# Binding the loops and helices of PurS

The target was PurS, a bacterial subunit of phosphoribosylformylglycinamidine synthase. Its site posed a problem of mixed chemistry: hydrophobic side chains, many on loops, lay among charged residues and backbone polar groups. Covering such a surface buries carbon, which is generally favorable, but it also strips water from groups that then need new partners.

Target sequence: MIVAVNVHLKKGVLDPQGKAVHHALETLGFKDVDGVRVGKQILLDINTDDKEKAIEIAKKAADELLANPVIENYEIEVK

The starting design was a helical minibinder of 94 residues: SELAAYMVEAIKRLRKIDDIKDLIDYAKRVFKKLLELGKKSGDKPLYKGVLDFIKDVAETYILELFFLGLISEEEALKKIEEIKKLYEEFKKKH

Predicted structure:
């Protein structure tokens, strides 16, 4: 079963990659884009048929390794 | 694998560093050890994947230090660039 962990910076946290991408988009002529925030999607291939168990495993992995709880949020999405 | 086990240990230690100079020094030691372990294993794809993940974690922890008010925005951006340069250097070595 494939479970996505979508990790992104909390609101107000500096995003240097987002700032760089935003400047690049302005250079390319995308003047109506007021900002860019960059996150990551981490896909877990979890060996279970139990959706609730797969979500629980993904949450534990996010809490222990995949996300920094001080400056990041995450959402779980079963694919 | 020995690479993956070391990566987990390194991340746990990175989380405990609140001084930017100590963080950069430790990150350098981690990259050197990853190269050693990567050459020992011969698994270049795993080495590069672990290197990518450690780079991302280190940059995120630098952002945490800025967010907590321990370093300036200018210092955070400078140290993130330093981590990127180290990453590119070690990526080429194996």
């Amino acid at each position: 079963m494939i479970v996505a962990v979508n990790v992104h910076l909390k609101k107000g946290v500096l995003d240097p990659q987002g700032k760089a991408v935003h400047h690049a988009l302005e250079t390319l002529g995308f003047k109506d884009v007021d900002g860019v925030r960059v996150g990551k999607q981490i896909l877990l291939d979890i060996n279970t048929d139990d959706k609730e168990k797969a979500i629980e495993i993904a949450k534990k992995a996010a809490d222990e390794l995949l996300a920094n709880p001080v400056i990041e949020n995450y959402e779980i999405e079963v694919k | 694998s020995e690479l993956a086990a070391y990566m987990v240990e390194a991340i746990k230690r990175l989380r405990k560093i609140d001084d930017i100079k100590d963080l950069i020094d430790y990150a350098k030691r981690v990259f050197k050890k990853l190269l050693e372990l990567g050459k020992k294993s011969g698994d270049k794809p795993l080495y590069k994947g672990v290197l990518d993940f450690i780079k991302d974690v280190a940059e995120t922890y630098i952002l945490e230090l800025f967010f907590l008010g321990l370093i300036s925005e200018e210092e955070a951006l400078k140290k993130i660039e330093e981590i990127k340069k180290l990453y590119e250097e070690f990526k080429k070595k194996h």

Every structure, gain, loss and tie described here was estimated by computation, not measured. Each mutant was made from, and compared with, the best design so far, called the incumbent.

## Helices 1 and 4

The first mutant changed binder Ile11 to Ala in helix 1, where the isoleucine had rested against target Leu65. Predicted affinity was higher, and this became the incumbent. Alanine hardly reached Leu65, and binder Arg15 lost its hydrogen bond to the backbone of target Glu64. These losses did not explain the gain, although a smaller side chain may have let the helix settle differently.

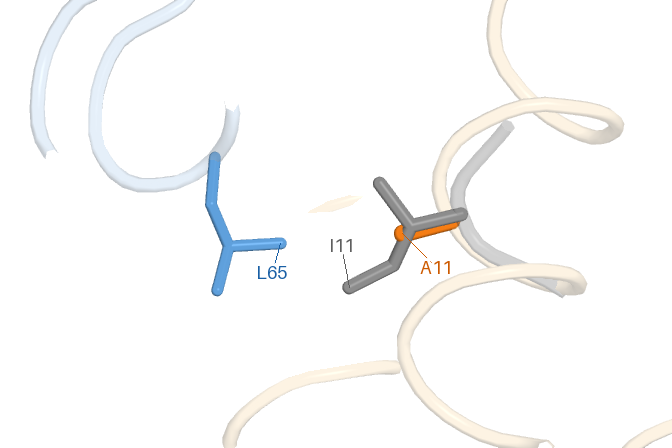
Binder Ile11 to Ala beside target Leu65, with the old side chain in gray, the new one in orange and the target in blue. The close-ups each come from a single predicted structure, whose polar contacts are dashed; the text goes by what most predictions agree on, which may be fewer bonds.

In helix 4, binder Leu77 to Ala shortened a side chain that lay against target Pro16. The mutant underperformed in silico. Its complex could not be modelled with confidence, but alanine was probably too short to cover the nonpolar proline ring.

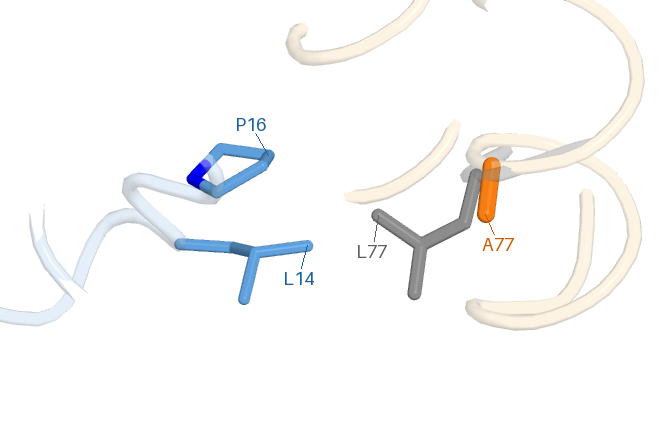
Binder Leu77 to Ala, with target Leu14 and Pro16.

## Around target residues 64 to 71

Two edits came together in helix 3, binder Thr60 to Ile and Glu64 to Arg. The threonine had touched target Asn68 and Ile71, while the glutamate had hydrogen-bonded to Asn68 and leaned on Val70 and Ile71. Predicted affinity was far lower, and no reliable binding arrangement emerged. Arginine's side chain could not replace glutamate as a hydrogen-bond acceptor, and isoleucine added bulk, so either edit could have been responsible.

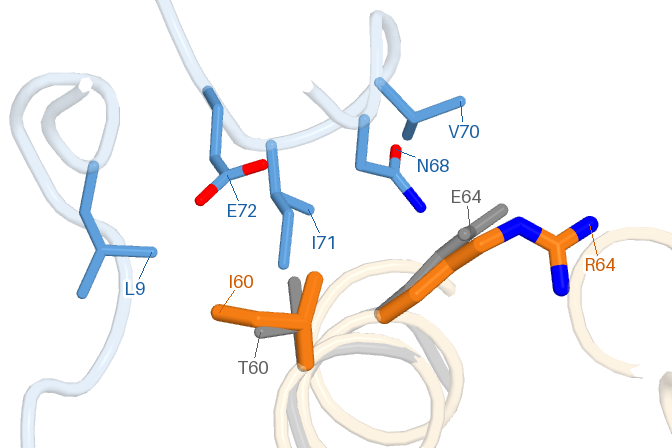
Binder Thr60 to Ile and Glu64 to Arg, with target residues including Asn68, Val70 and Ile71.

Binder Glu64 to Gln removed the charge but kept the shape of the side chain that met target Asn68, Val70 and Ile71. This mutant had lower predicted affinity. Glutamine retained those contacts, including the hydrogen bond, although binder Phe67 lost touch with target Val70. A charged carboxylate may have been a better partner for Asn68 than a neutral amide.

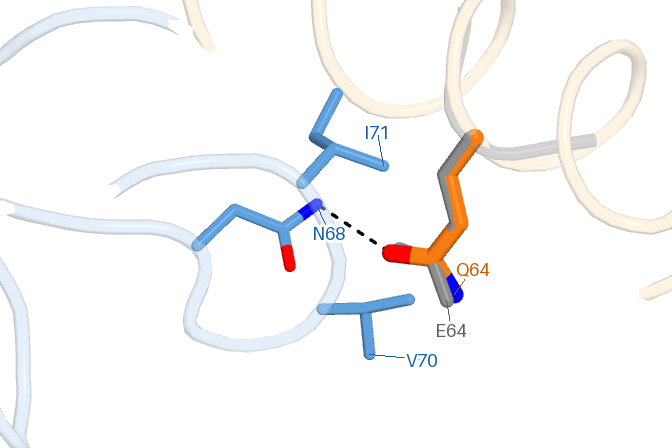
Binder Glu64 to Gln, with target Asn68, Val70 and Ile71.

The next edit was binder Arg15 to Met, in helix 1. In the incumbent, this arginine hydrogen-bonded to the backbone of target Leu65. The mutant underperformed by a wide margin in silico and could not be placed confidently on the target. Methionine's side chain has no donor for a backbone carbonyl, which suggested that a polar anchor had been lost.

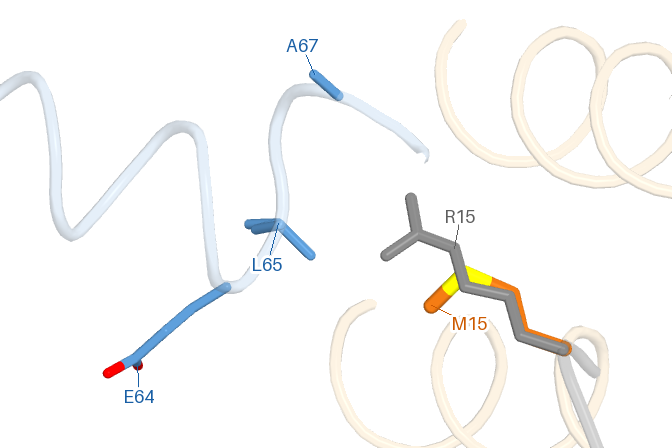
Binder Arg15 to Met, with target Glu64, Leu65 and Ala67.

Another mutant combined binder Glu64 to Ala with Phe67 to Tyr, both in helix 3. The old residues had shared target Val70 and Ile71, with the glutamate also bonding to Asn68 and the ring also touching Val13. Predicted affinity was lower. Alanine kept the nonpolar contacts without the hydrogen bond, and tyrosine kept Val13 and Ile71 while binder Leu68 took up Val70. The missing bond was a plausible cause, though the pair did not isolate it.

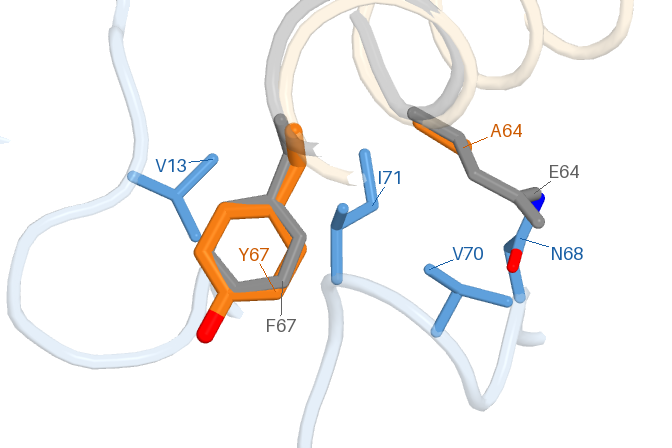
Binder Glu64 to Ala and Phe67 to Tyr, with target Val13, Asn68, Val70 and Ile71.

Binder Phe67 to Tyr was then paired with Tyr61 to Ser on the same helix. In the incumbent, Phe67 met target Val13, Val70 and Ile71, whereas Tyr61 only grazed target Asn68. This mutant far outperformed the incumbent in silico, and both edits were carried forward. The new residues kept much the same contacts; elsewhere, binder Val8 gained target Leu65 and binder Thr60 lost target Asn68. Shedding a bulky, little-used ring at position 61 may have let the binder reseat, but neither edit could be credited alone.

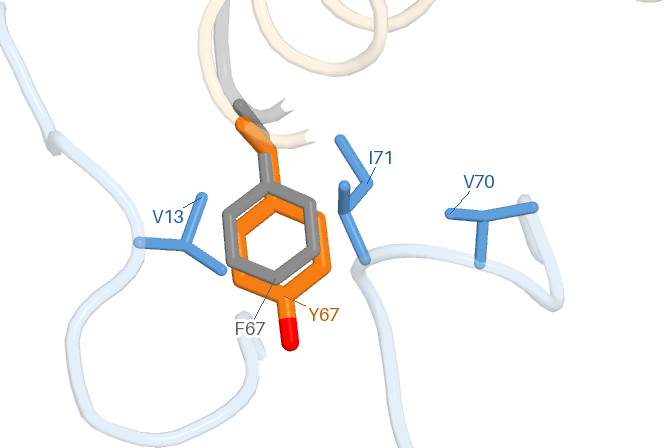
Binder Phe67 to Tyr, with target Val13, Val70 and Ile71.

Binder Arg15 to Trp put an aromatic ring in place of the side chain bonded to the backbone of target Leu65. The result was lower predicted affinity. Tryptophan lay against target Glu64 and Leu65 but made no such bond. As with methionine, nonpolar surface seemed a poor substitute for arginine's flexible, charged donor group.

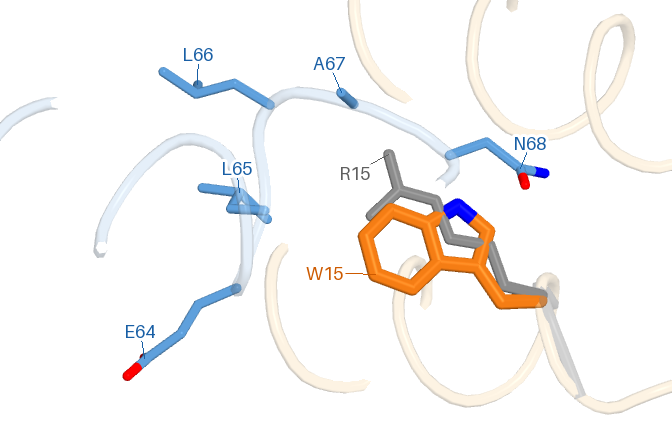
Binder Arg15 to Trp, with target residues Glu64 through Asn68.

## Along the face of helix 3

Binder Phe53 to Val and Leu63 to Ala shrank two hydrophobic residues, the first touching target Leu65 and the second target Leu14 and Pro16. In silico, the mutant underperformed heavily. Valine made no lasting contact, alanine merely brushed target Val13 and Ile71, and binder Val8 came away from Leu65. Uncovering both patches probably caused the loss, in unknown proportions.

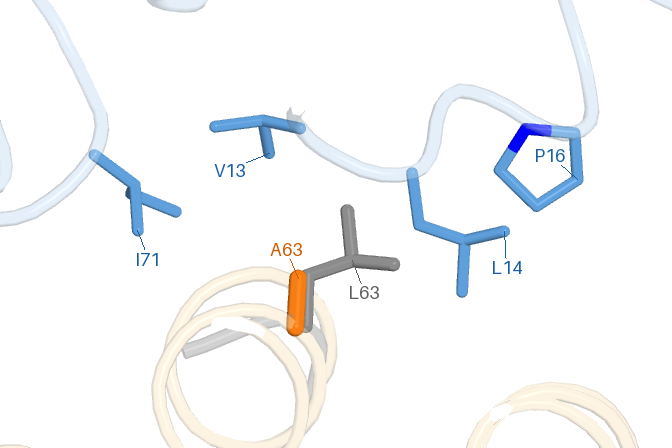
Binder Leu63 to Ala, with target Val13, Leu14, Pro16 and Ile71.

The next mutant carried binder Asp56 to Ile and Tyr67 to Asn. The aspartate had formed a salt bridge with target Lys40, and the tyrosine had covered target Val13, Val70 and Ile71. Predicted affinity was much lower. Isoleucine scarcely reached Lys40, asparagine retained only Ile71, and binder Glu64 lost its own contact with Ile71. Both the broken charge pair and the missing ring could have contributed.

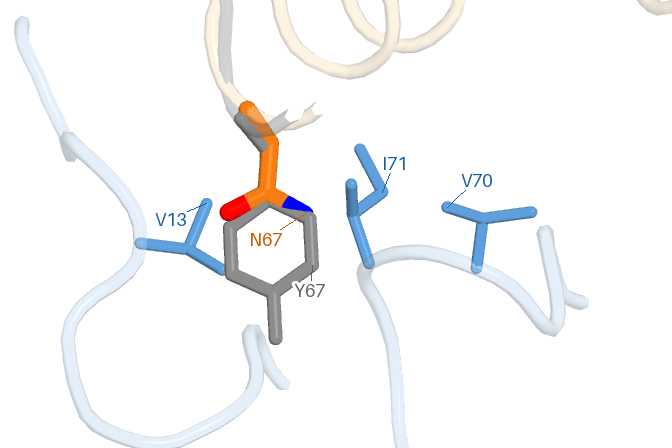
Binder Tyr67 to Asn, with target Val13, Val70 and Ile71.

Binder Leu63 to Trp enlarged the residue seated against target Leu14 and Pro16. It gave far lower predicted affinity, with no dependable model of the complex. The likely inference was that a space suited to leucine could not accommodate a large, rigid indole.

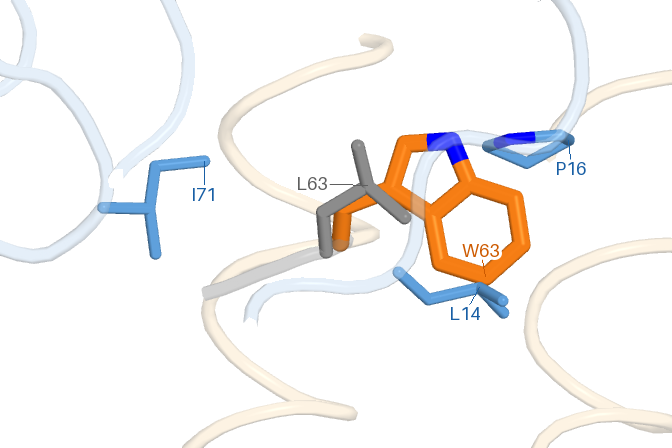
Binder Leu63 to Trp, with target Leu14, Pro16 and Ile71.

One helical turn along, binder Phe66 to Glu replaced a ring that rested on target Leu14 with an acid. The mutant outperformed the incumbent in silico and took its place. Glutamate made only glancing contact with Leu14, while binder Tyr67 gained target Gly12 and gave up Val70. Binder Leu63 and Glu73 also covered Leu14, so the ring may have been dispensable, but the contacts did not clearly explain the improvement.

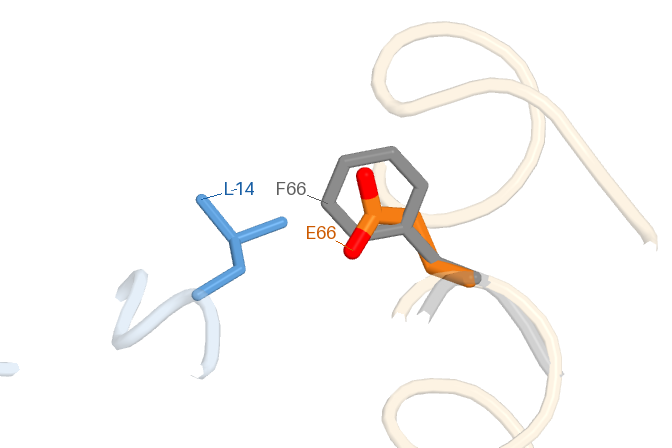
Binder Phe66 to Glu, with target Leu14.

Binder Tyr67 to Asn was then made alone, replacing a ring that now touched target Gly12, Val13 and Ile71. Predicted affinity was far lower. Asparagine reached only Ile71, and binder Leu68 lost target Val70, although binder Glu66 settled against target Leu14. This edit was thus damaging even with binder Asp56 intact, probably because a short amide could not span the two target loops.

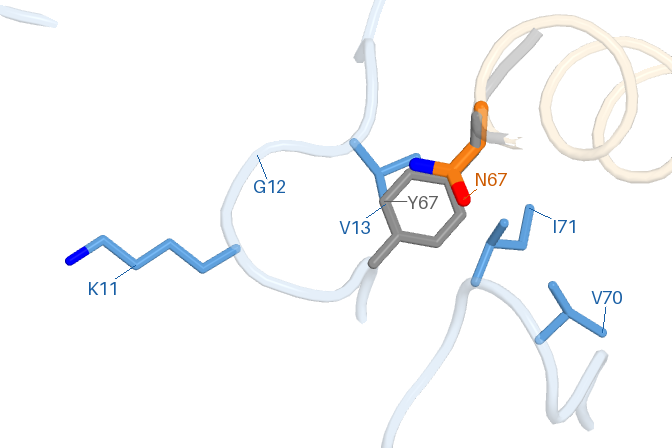
Binder Tyr67 to Asn, with target Lys11, Gly12, Val13, Val70 and Ile71.

## Beside target Glu64, Pro16 and Leu65

In helix 1, binder Lys12 to Arg kept the positive charge of a residue in marginal contact with target Glu64. Predicted affinity was essentially unchanged, and the incumbent stayed. Arginine's contact was just as tenuous, suggesting that neither side chain formed a firm ion pair.

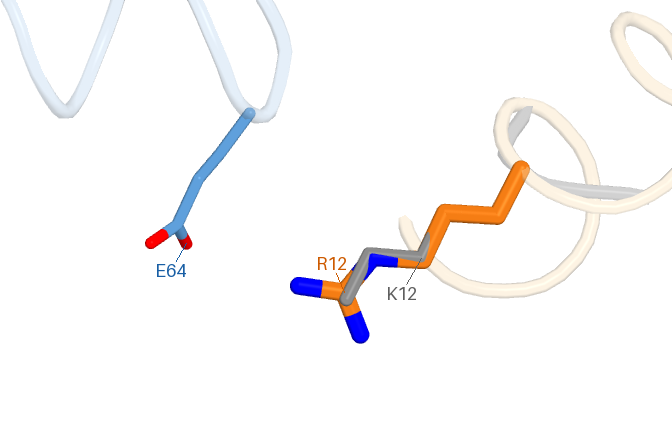
Binder Lys12 to Arg, with target Glu64.

Binder Lys12 to Glu came with Ile80 to Trp in helix 4. The old residues had only skimmed target Glu64 and Pro16, respectively. Together the edits underperformed in silico. Tryptophan made fuller contact with Pro16, while the new glutamate found no stable partner. Repulsion from target Glu64 or crowding by the indole might have outweighed the added contact.

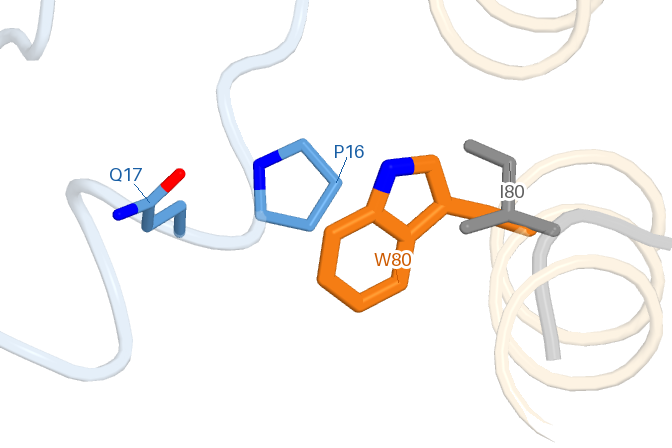
Binder Ile80 to Trp, with target Pro16 and Gln17.

Binder Phe53 to Tyr added a hydroxyl to the helix 3 ring lying against target Leu65. Predicted affinity was lower, even though tyrosine kept that contact and added a hydrogen bond to the Leu65 backbone. The bond may not have repaid the cost of removing the hydroxyl from water.

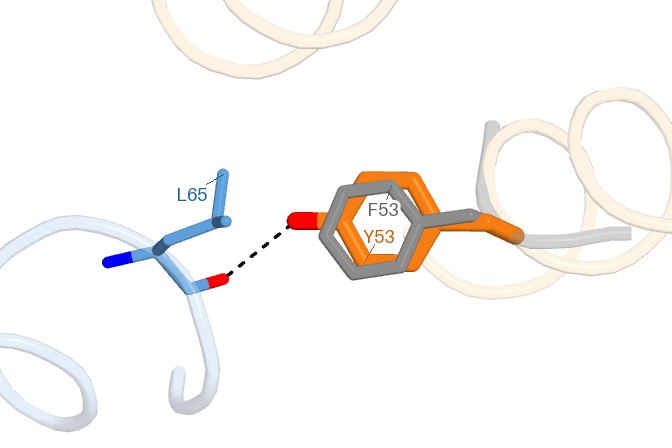
Binder Phe53 to Tyr, with target Leu65.

## The whole interface

The best design overall carried binder Ile11 to Ala, Tyr61 to Ser, Phe66 to Glu and Phe67 to Tyr. Its predicted affinity was far higher than that of the start, and its interface was modelled with confidence.

Final sequence: SELAAYMVEAAKRLRKIDDIKDLIDYAKRVFKKLLELGKKSGDKPLYKGVLDFIKDVAETSILELEYLGLISEEEALKKIEEIKKLYEEFKKKH

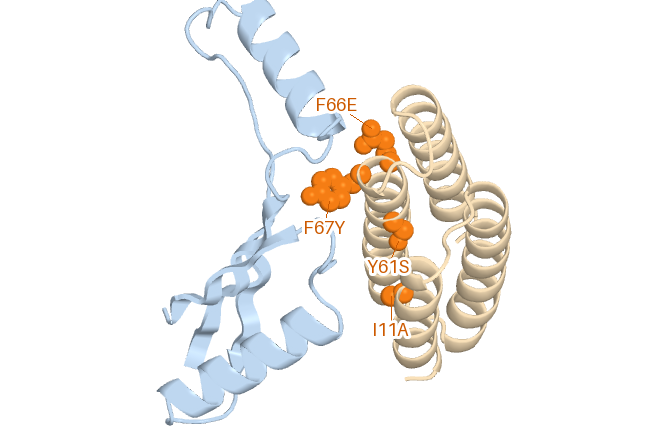
The final complex, with the target in pale blue, the binder in pale orange and side chains that differ from the start as orange spheres.

The predictions favored well-sized side chains over the target's nonpolar patches. On the binder, that meant an aromatic ring at 67 spanning target Val13 and Ile71, leucines at 63 and 77 over target Leu14 and Pro16, and phenylalanine at 53 against target Leu65. They also favored two charged hydrogen-bond partners, binder Arg15 for the backbone of target Leu65 and binder Glu64 for target Asn68. Salt bridges from binder Asp56 to target Lys40 and from binder Glu73 to target Lys19 accompanied these, although neither was tested alone.

Elsewhere on the binder, the predictions preferred alanine at 11, glutamate at 66 and, in company with Tyr67, serine at 61. They argued against giving up the charges at 15 and 64, shortening 67 or 77, shrinking 53 and 63 together, placing tryptophan at 63, or adding a hydroxyl at 53.